The target is a pentatricopeptide repeat-containing protein from fabids, possibly a single domain of it: MISSPHGGLHAEAPISTSPEQTIFIFATGYLSGYHISSIKDDEFECENEWERLLKPFGLKELRRSLYKITPFQLCKLLELPLDVSTSLELFQWAGAQREYCHSFEVYFALIDKLGMSKEFKVIDRLLLKMKEEGVVFRDSLFIVIMKYYGRAGLLGQATRLLLEIKDVFFCEPSFRSYNVVLDILVATNCPSEASNIFYYMLRKGVSPTVYTFDVVMKALCMVIKHRIPVDI

The starting design is a 74-residue minibinder: DDLLEELLDELVEEMDDPEEKREARKLVRAAKRARRNRASRSDQDRIVRRAKRFALKYGNPSAVLIFILIYLLF

Backbone model:
Amino acid sequence: MISSPHGGLHAEAPISTSPEQTIFIFATGYLSGYHISSIKDDEFECENEWERLLKPFGLKELRRSLYKITPFQLCKLLELPLDVSTSLELFQWAGAQREYCHSFEVYFALIDKLGMSKEFKVIDRLLLKMKEEGVVFRDSLFIVIMKYYGRAGLLGQATRLLLEIKDVFFCEPSFRSYNVVLDILVATNCPSEASNIFYYMLRKGVSPTVYTFDVVMKALCMVIKHRIPVDI
Amino acid sequence: DDLLEELLDELVEEMDDPEEKREARKLVRAAKRARRNRASRSDQDRIVRRAKRFALKYGNPSAVLIFILIYLLF
């Protein structure tokens, strides 16, 4: 059954790392056939204790035991529910290794955490660091960042980033990048800006999808609704 | 990979609490067996959950490190 956008965000969330990581942990931990309906609050308290338990202990000993860590291993560690401070310490420690370069996946995982914490200035510095290191940018990173901008109400920043993907970061924005910004603008009642982004998408030769037209039609309905008196 | 398994063995051997040490040995042996036998993703996830429960049960740095090393093994 195709999930309609009924009342819910048609989220990229199913492919997002952080919310899916949390749900995956619960899914892989539940015991089929064993009834634990009264544990829901205990599971959340257990996850809080898990987060606190992860803070200093294993990571300190890990750094002593493993004098070397690969980008793949660091990416897996960043998927754990570590706080931003611990995640940045790991990132800096791994980055100081000889013959080590952070992978795109490491940057993606760290930026996803920073976005959840609304640390956008740190994200900007990491994007610059990625450029300096010659990391090849992928559209998926900008989609995640723009979604965090949208959640924070920073519409101008989301739109500006979309326009910079090609010229500043040398990455080809996909139809998904445009759709994300269009969704944000329509959801926040900015149909005129949504129209501007749609025309820009067409001018750049990016083919709209059925979803793109659905979102644009919502924007047109919003404009028509404002012209017609709502008294009836 | 071989480094992670060697560290796991060293960590278990250095444990002081006999009960914790026995549980850690069982857990580490299961993780090694799963890796060698190329166990399914479902089986790997089960061992990782078991390692998480072990770490939560004992709540000390060694138990957390055992979890992390098993987590990195897969």

The site is largely helical. It offers nonpolar side chains, including target Trp50, Leu53, Leu62, Leu66, Leu77 and Leu80, among charged ones such as target Glu47 and Lys76. The binder meets it with helices 1, 3 and 4. All structures and outcomes here are computed, so experiments might show something different. Replacements are always in the binder, and each design is built on and compared with the working design, the best so far.

The first design changes Leu56 to Glu, Gly59 to Asp and Tyr71 to Phe. Leu56 rests on target Trp50, Gly59 grazes target Leu53, and Tyr71 lies against target Lys76 and Leu80, hydrogen bonding with the lysine. Predicted affinity decreases sharply. No reliable pose emerges, so the cause is uncertain, though acids beside nonpolar target residues and the missing tyrosine hydroxyl could both contribute.

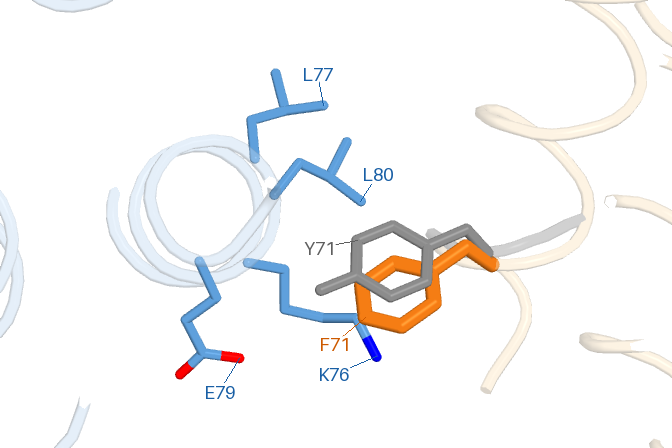
Tyr71 to Phe, overlaid on the earlier pose, with the old side chain gray, the new one orange and target Lys76, Leu77 and Leu80 blue. Here and below, any dashes link polar atoms that lie close in one sampled model; some don't hold up in repeat predictions, and the text doesn't count them.

The second design changes Leu7 to Tyr, Asp45 to Thr and Gly59 to Thr. Leu7 touches target Ser65 and Leu66, while Asp45 and Gly59 only skim target Phe24 and Leu53, respectively. All told, this variant is predicted to bind about as well, and the starting design stays. In a shifted pose, Tyr7 keeps target Ser65, Thr45 has no stable partner and Thr59 remains marginal, suggesting some tolerance at these positions.

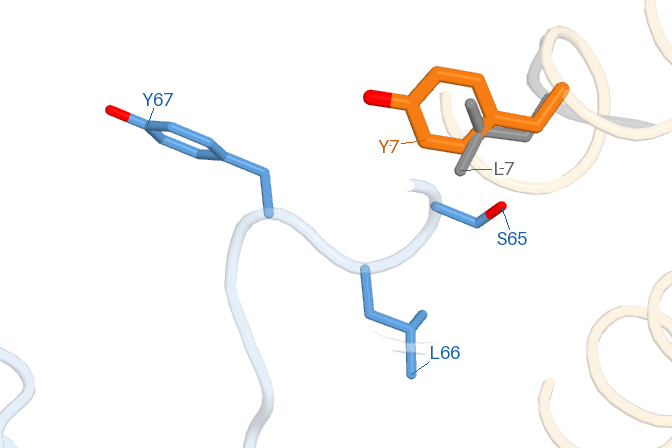
Leu7 to Tyr beside target Ser65, Leu66 and Tyr67.

Next come Leu3 to Gln, Lys52 to Asp and Ala55 to Tyr. Leu3 has no lasting contact, Lys52 and Ala55 sit on target Trp50, and Lys52 forms a salt bridge with target Glu47. With these replacements, modelled binding gets much worse. The binder moves: Gln3 reaches the target's 66–68 loop, Asp52 meets target Phe26, and Tyr55 meets target Ala27 and Leu53. Binder Leu56 and Phe67 lose target Trp50 and Leu80, respectively. Charge reversal and added bulk may together displace helix 3.

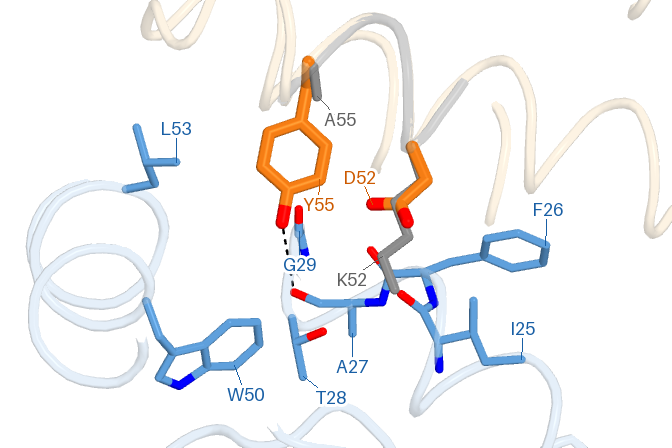
Ala55 to Tyr and Lys52 to Asp near target Phe26, Ala27, Trp50 and Leu53, with the old binder overlaid on the new pose.

The fourth design changes Glu14, which has no stable target partner, to Arg, and Val64, which touches target Leu53, to Lys. Predicted affinity increases, and this becomes the working design. Lys64 keeps the leucine contact and hydrogen bonds to the backbone of target Arg52, as suits a long nonpolar stem ending in an amine. The pose shifts, with binder Lys52 trading target Glu47 for Glu49 and binder Leu56 leaving target Trp50 for Arg52. Arg14 makes no lasting contact here, but the two replacements' contributions cannot be separated.

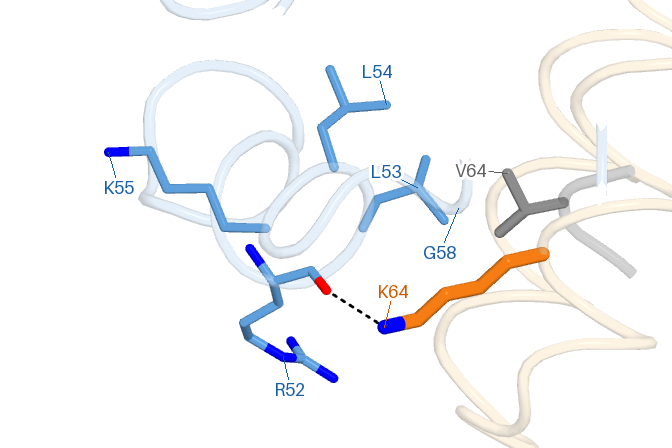
Val64 to Lys beside target Arg52, Leu53 and Leu54.

The fifth design changes Lys52 to Gln, Leu56 to Ser and Leu72 to Val. Lys52 pairs with target Glu49 and lies across target Trp50 and Leu53. Leu56 touches target Glu49, Arg52 and Leu53, and Leu72 touches target Gln73 and Leu77. Overall, the variant is predicted to bind far more weakly. It finds no dependable pose, plausibly because it gives up a salt bridge and nonpolar surface on two helices at once.

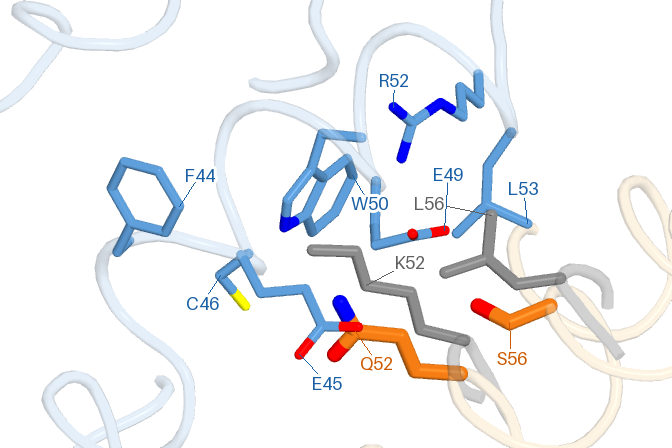
Lys52 to Gln and Leu56 to Ser near target Glu49, Trp50, Arg52 and Leu53.

The sixth design changes Leu3 to Met, Leu7 to Asp and Lys52 to Leu. Leu3 brushes target Leu66, Leu7 covers target Ser65 and Leu66, and Lys52 bridges to target Glu49. Here, computed binding gets much worse. The pose shifts and Met3 finds target Tyr67, but Asp7 scarcely reaches target Ser65, and Leu52 retains only target Trp50. Leucine can mimic lysine's stem but not its charge, which may explain part of the loss.

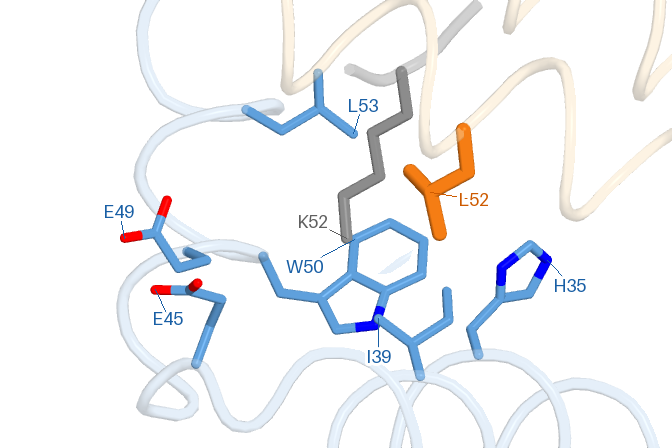
Lys52 to Leu beside target Glu49, Trp50 and Leu53.

The seventh design changes Leu7 to Thr and Lys52 to Asn, again altering the contacts with target Ser65 and Leu66 and around target Glu49. Relative to the working design, predicted affinity decreases. Thr7 hydrogen bonds to the backbone of target Ser65, but Asn52 hardly touches target Trp50 and Leu53. A short, neutral amide seems unable to supply either lysine's packing or its salt bridge.

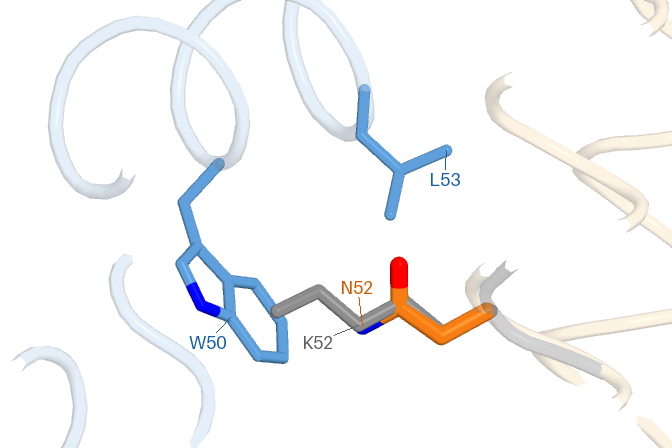
Lys52 to Asn near target Trp50 and Leu53, with the old binder overlaid on the new pose.

The eighth design changes Leu56 to Ile, Leu65 to Ile and Tyr71 to Met. Leu56 spans target Glu49, Arg52 and Leu53, Leu65 meets target Glu61 and Leu62, and Tyr71 engages target Lys76 and Leu80. All told, the variant is expected to bind far more weakly. Ile65 keeps its partners, but Ile56 holds only target Glu49. Met71 still packs and makes a backbone hydrogen bond to target Lys76, though it lacks the hydroxyl. Shape apparently matters as well as nonpolar character.

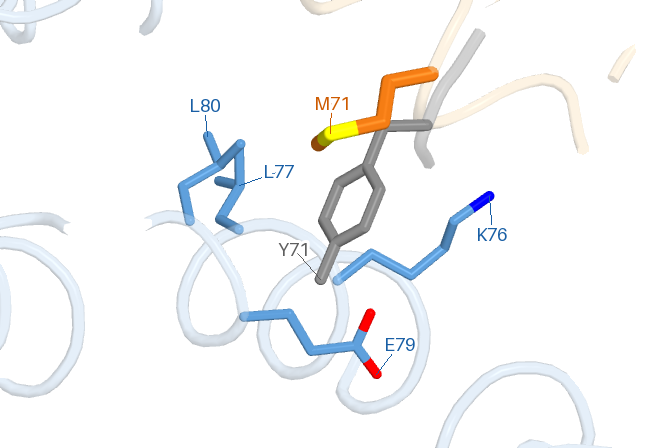
Tyr71 to Met beside target Lys76, Leu77 and Leu80.

The ninth design changes Tyr71 to Asp and Leu72 to Lys. Between them, the old residues cover target Gln73, Lys76, Leu77 and Leu80. When it comes to this pair, predicted binding gets much worse. No convincing pose forms, probably because charged groups make poor partners for the target's leucines and are costly to pull out of water.

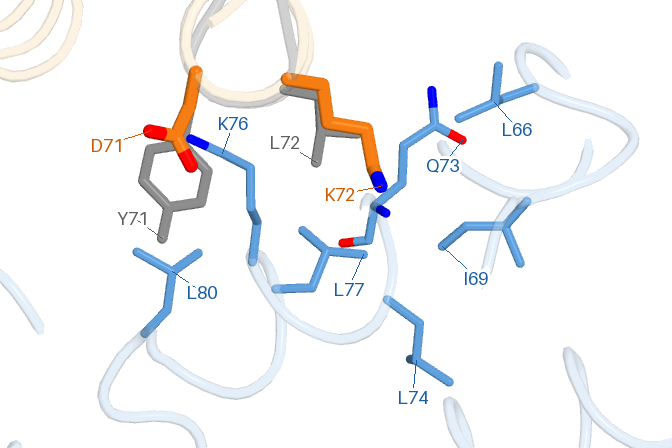
Tyr71 to Asp and Leu72 to Lys, overlaid on the earlier pose, near target Gln73, Lys76, Leu77 and Leu80.

The tenth design changes Leu7 to Ala, Leu8 to Ala and Tyr58 to Phe. Of these, only Leu7 consistently touches the target, at Ser65 and Leu66. Predicted affinity increases, and all three replacements join the working design. Ala7 keeps target Ser65, while binder Leu3 now settles on target Tyr67 and Lys68. A smaller residue may let helix 1 fit this loop better, although Ala8 and Phe58, both away from the interface, could help indirectly.

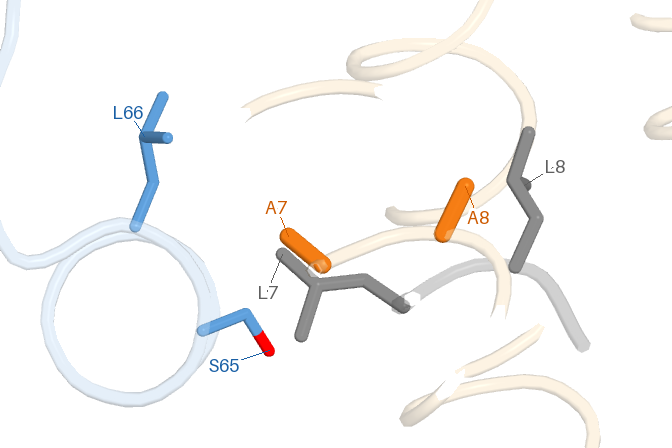
Leu7 to Ala and Leu8 to Ala near target Ser65 and Leu66.

Next are Lys52 to Gln and Leu56 to Phe, whose old side chains together cover target Glu49, Trp50, Arg52 and Leu53. On balance, the variant is predicted to bind more weakly. Gln52 retains only target Leu53, while Phe56 keeps its neighbours but loses the backbone hydrogen bond to target Arg52. The missing polar links, including the salt bridge, are a likely cause.

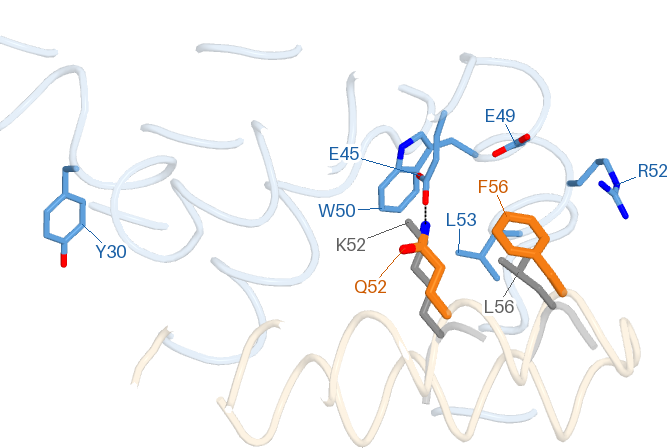
Lys52 to Gln and Leu56 to Phe beside target Glu49, Trp50, Arg52 and Leu53.

The twelfth design changes Leu3 to Ile, Leu65 to Phe and Ile68 to Leu. Leu3 rests on target Tyr67 and Lys68, Leu65 on target Glu61 and Leu62, and Ile68 on target Phe57. For this set, modelled binding gets worse. Ile3 moves to target Leu66 and Tyr67, Phe65 adds target Ser65, and Leu68 adds target Leu77. However, binder Ala7 loses target Ser65 and binder Pro61 loses target Glu61, so the larger ring may crowd its neighbours.

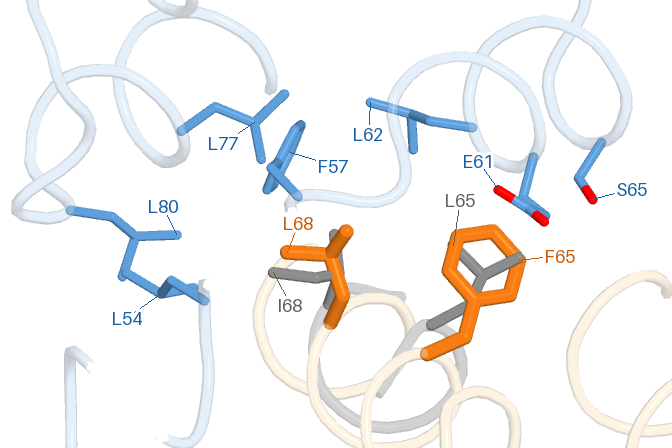
Ile68 to Leu and Leu65 to Phe near target Phe57, Glu61, Leu62, Ser65 and Leu77.

The thirteenth design returns Ala7 to Leu and Arg14 to Glu. Ala7 touches target Ser65, to which Arg14 now hydrogen bonds in the working design. Computed affinity decreases. Leu7 regains target Leu66, but Glu14 has no stable partner, binder Leu3 leaves target Tyr67 and Lys68, and binder Tyr71 loses its own backbone's bond to target Lys76. This supports the idea that a small residue at 7 helps seat Leu3, without separating that effect from the arginine's.

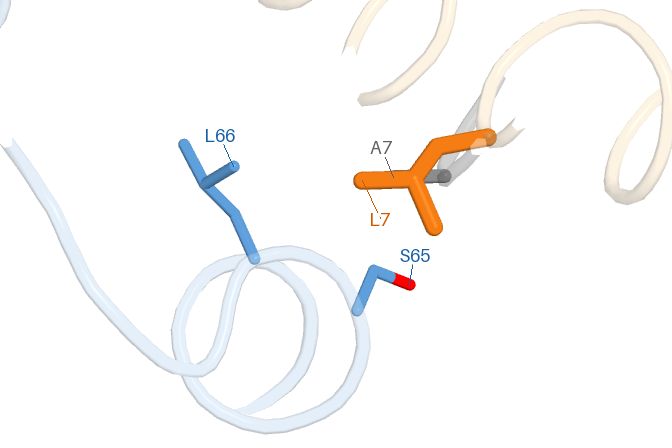
Ala7 to Leu beside target Ser65 and Leu66.

The fourteenth design changes Pro61 to Leu, Leu65 to Ala and Ile68 to Gly. These helix 4 residues together cover target Phe57, Glu61 and Leu62. All told, the variant is predicted to bind far more weakly. In a shifted pose, Leu61 adds target Pro56 and Gly58 and Ala65 keeps its partners, but Gly68 only skims target Phe57 and Leu62. The smaller residues probably hollow out the centre of the interface, and glycine may also loosen the helix.

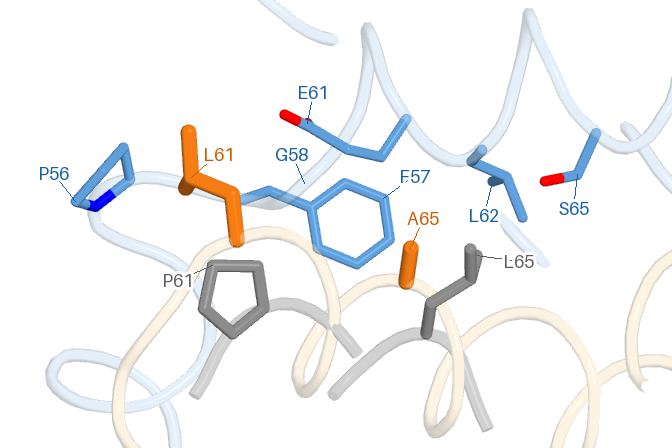
Leu65 to Ala and Pro61 to Leu near target Pro56, Phe57, Glu61 and Leu62.

The fifteenth design changes Leu4, which lies on target Leu66, to Phe, and Lys52, the partner of target Glu49, to Tyr. With these two rings, predicted binding gets much worse. Phe4 adds target Gln73, and Tyr52 hydrogen bonds to target Glu49 while touching target Phe44, Trp50 and Leu53. Binder Leu3 loses target Lys68 and binder Leu56 loses target Leu53. Bulk may disturb these neighbours, and a neutral hydrogen bond may not replace a charge pair.

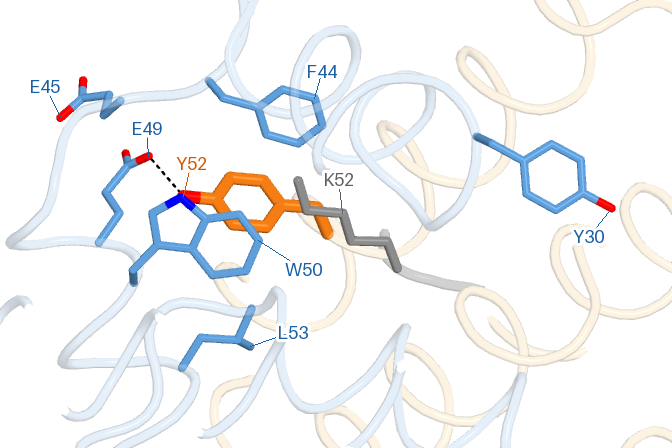
Lys52 to Tyr beside target Phe44, Glu49, Trp50 and Leu53.

The sixteenth design changes Leu3 to Asn and Phe74 to Tyr. Leu3 contacts target Tyr67 and Lys68, and Phe74 grazes target Lys76. Predicted affinity is roughly maintained, and the working design stays. Asn3 keeps target Tyr67, Tyr74 remains peripheral, and binder Leu69 picks up target Leu66. Both ends of the binder seem able to accept more polar residues.

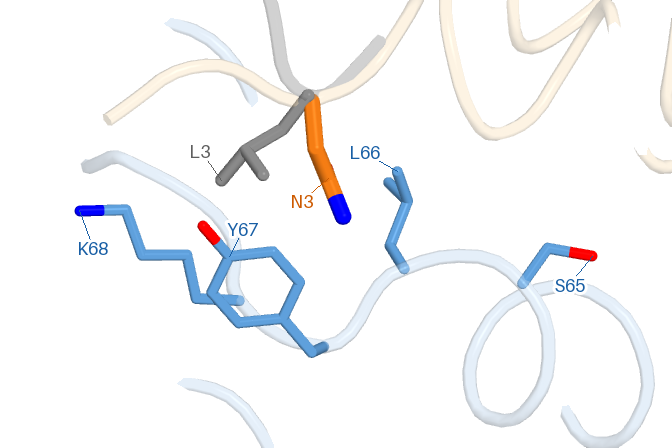
Leu3 to Asn beside target Leu66, Tyr67 and Lys68.

The seventeenth design changes Leu4 to Tyr, Ala55 to Tyr and Lys64 to Tyr. Leu4 touches target Leu66, Ala55 brushes target Leu53, and Lys64 lies on that leucine while bonding to the backbone of target Arg52. Overall, the variant is expected to bind far more weakly. Tyr4 hydrogen bonds to target Lys68 and Gln73, Tyr55 spreads over target Trp50, Leu53 and Phe57, and Tyr64 meets target Leu54, Phe57 and Leu62. Yet the pose shifts, sacrificing position 64's hydrogen bond and binder Lys52's salt bridge. The added contacts apparently cannot compensate.

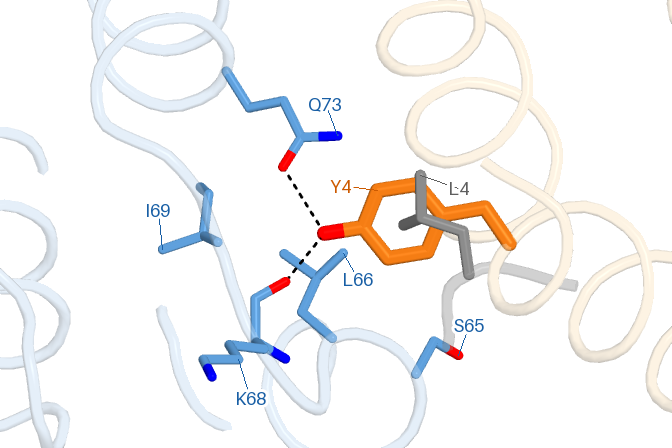
Leu4 to Tyr near target Leu66, Lys68 and Gln73.

The eighteenth design changes Leu4 to Val and Arg41 to Asn. Leu4 sits on target Leu66, and Arg41 has no persistent partner. In this case, modelled binding stays about where it was, and neither replacement is kept. Val4 still reaches target Leu66 despite a shift in pose, so a smaller aliphatic residue appears sufficient.

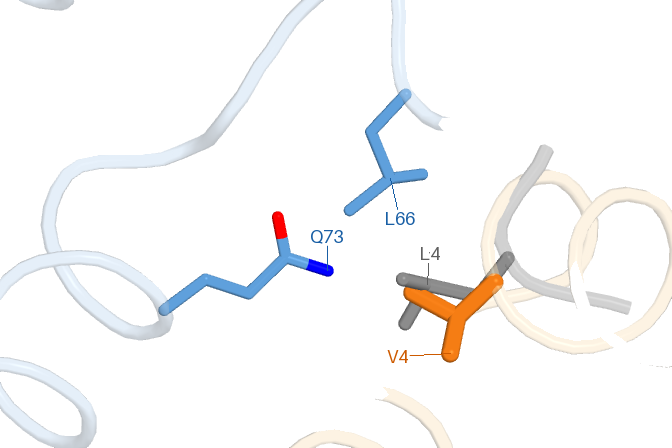
Leu4 to Val beside target Leu66 and Gln73.

The best design overall is the tenth, carrying Leu7 to Ala, Leu8 to Ala, Glu14 to Arg, Tyr58 to Phe and Val64 to Lys. Its interface is modelled with confidence, and its predicted binding is far better than the starting design's.

Its sequence is: DDLLEEAADELVERMDDPEEKREARKLVRAAKRARRNRASRSDQDRIVRRAKRFALKFGNPSAKLIFILIYLLF

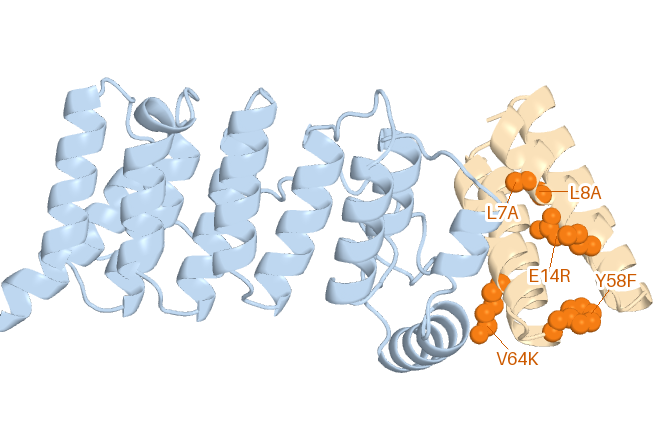
The whole final complex, with the target pale blue, the binder pale orange and side chains that differ from the start as orange spheres.

The predictions favor a nonpolar core bordered by well-placed polar links, though every design combines replacements, so each position's role is inferred. On binder helix 3, they favor Lys52, pairing with target Glu49 across target Trp50 and Leu53, with Leu56 alongside. On helix 4, they favor Lys64 reaching the backbone of target Arg52, aliphatic Leu65, Ile68 and Leu72 against target Leu62, Phe57 and Leu77, and Tyr71 providing both a ring and a hydrogen bond at target Lys76. On helix 1, they favor small Ala7 and hydrogen-bonding Arg14 at target Ser65, with Leu or Val at position 4, while position 3 appears more flexible in what it accepts. They disfavor designs that remove the charge at binder position 52, put charges at 71 and 72, strip the side chains at 65 and 68, or add aromatic bulk at 4, 55 or 65, even when new contacts appear.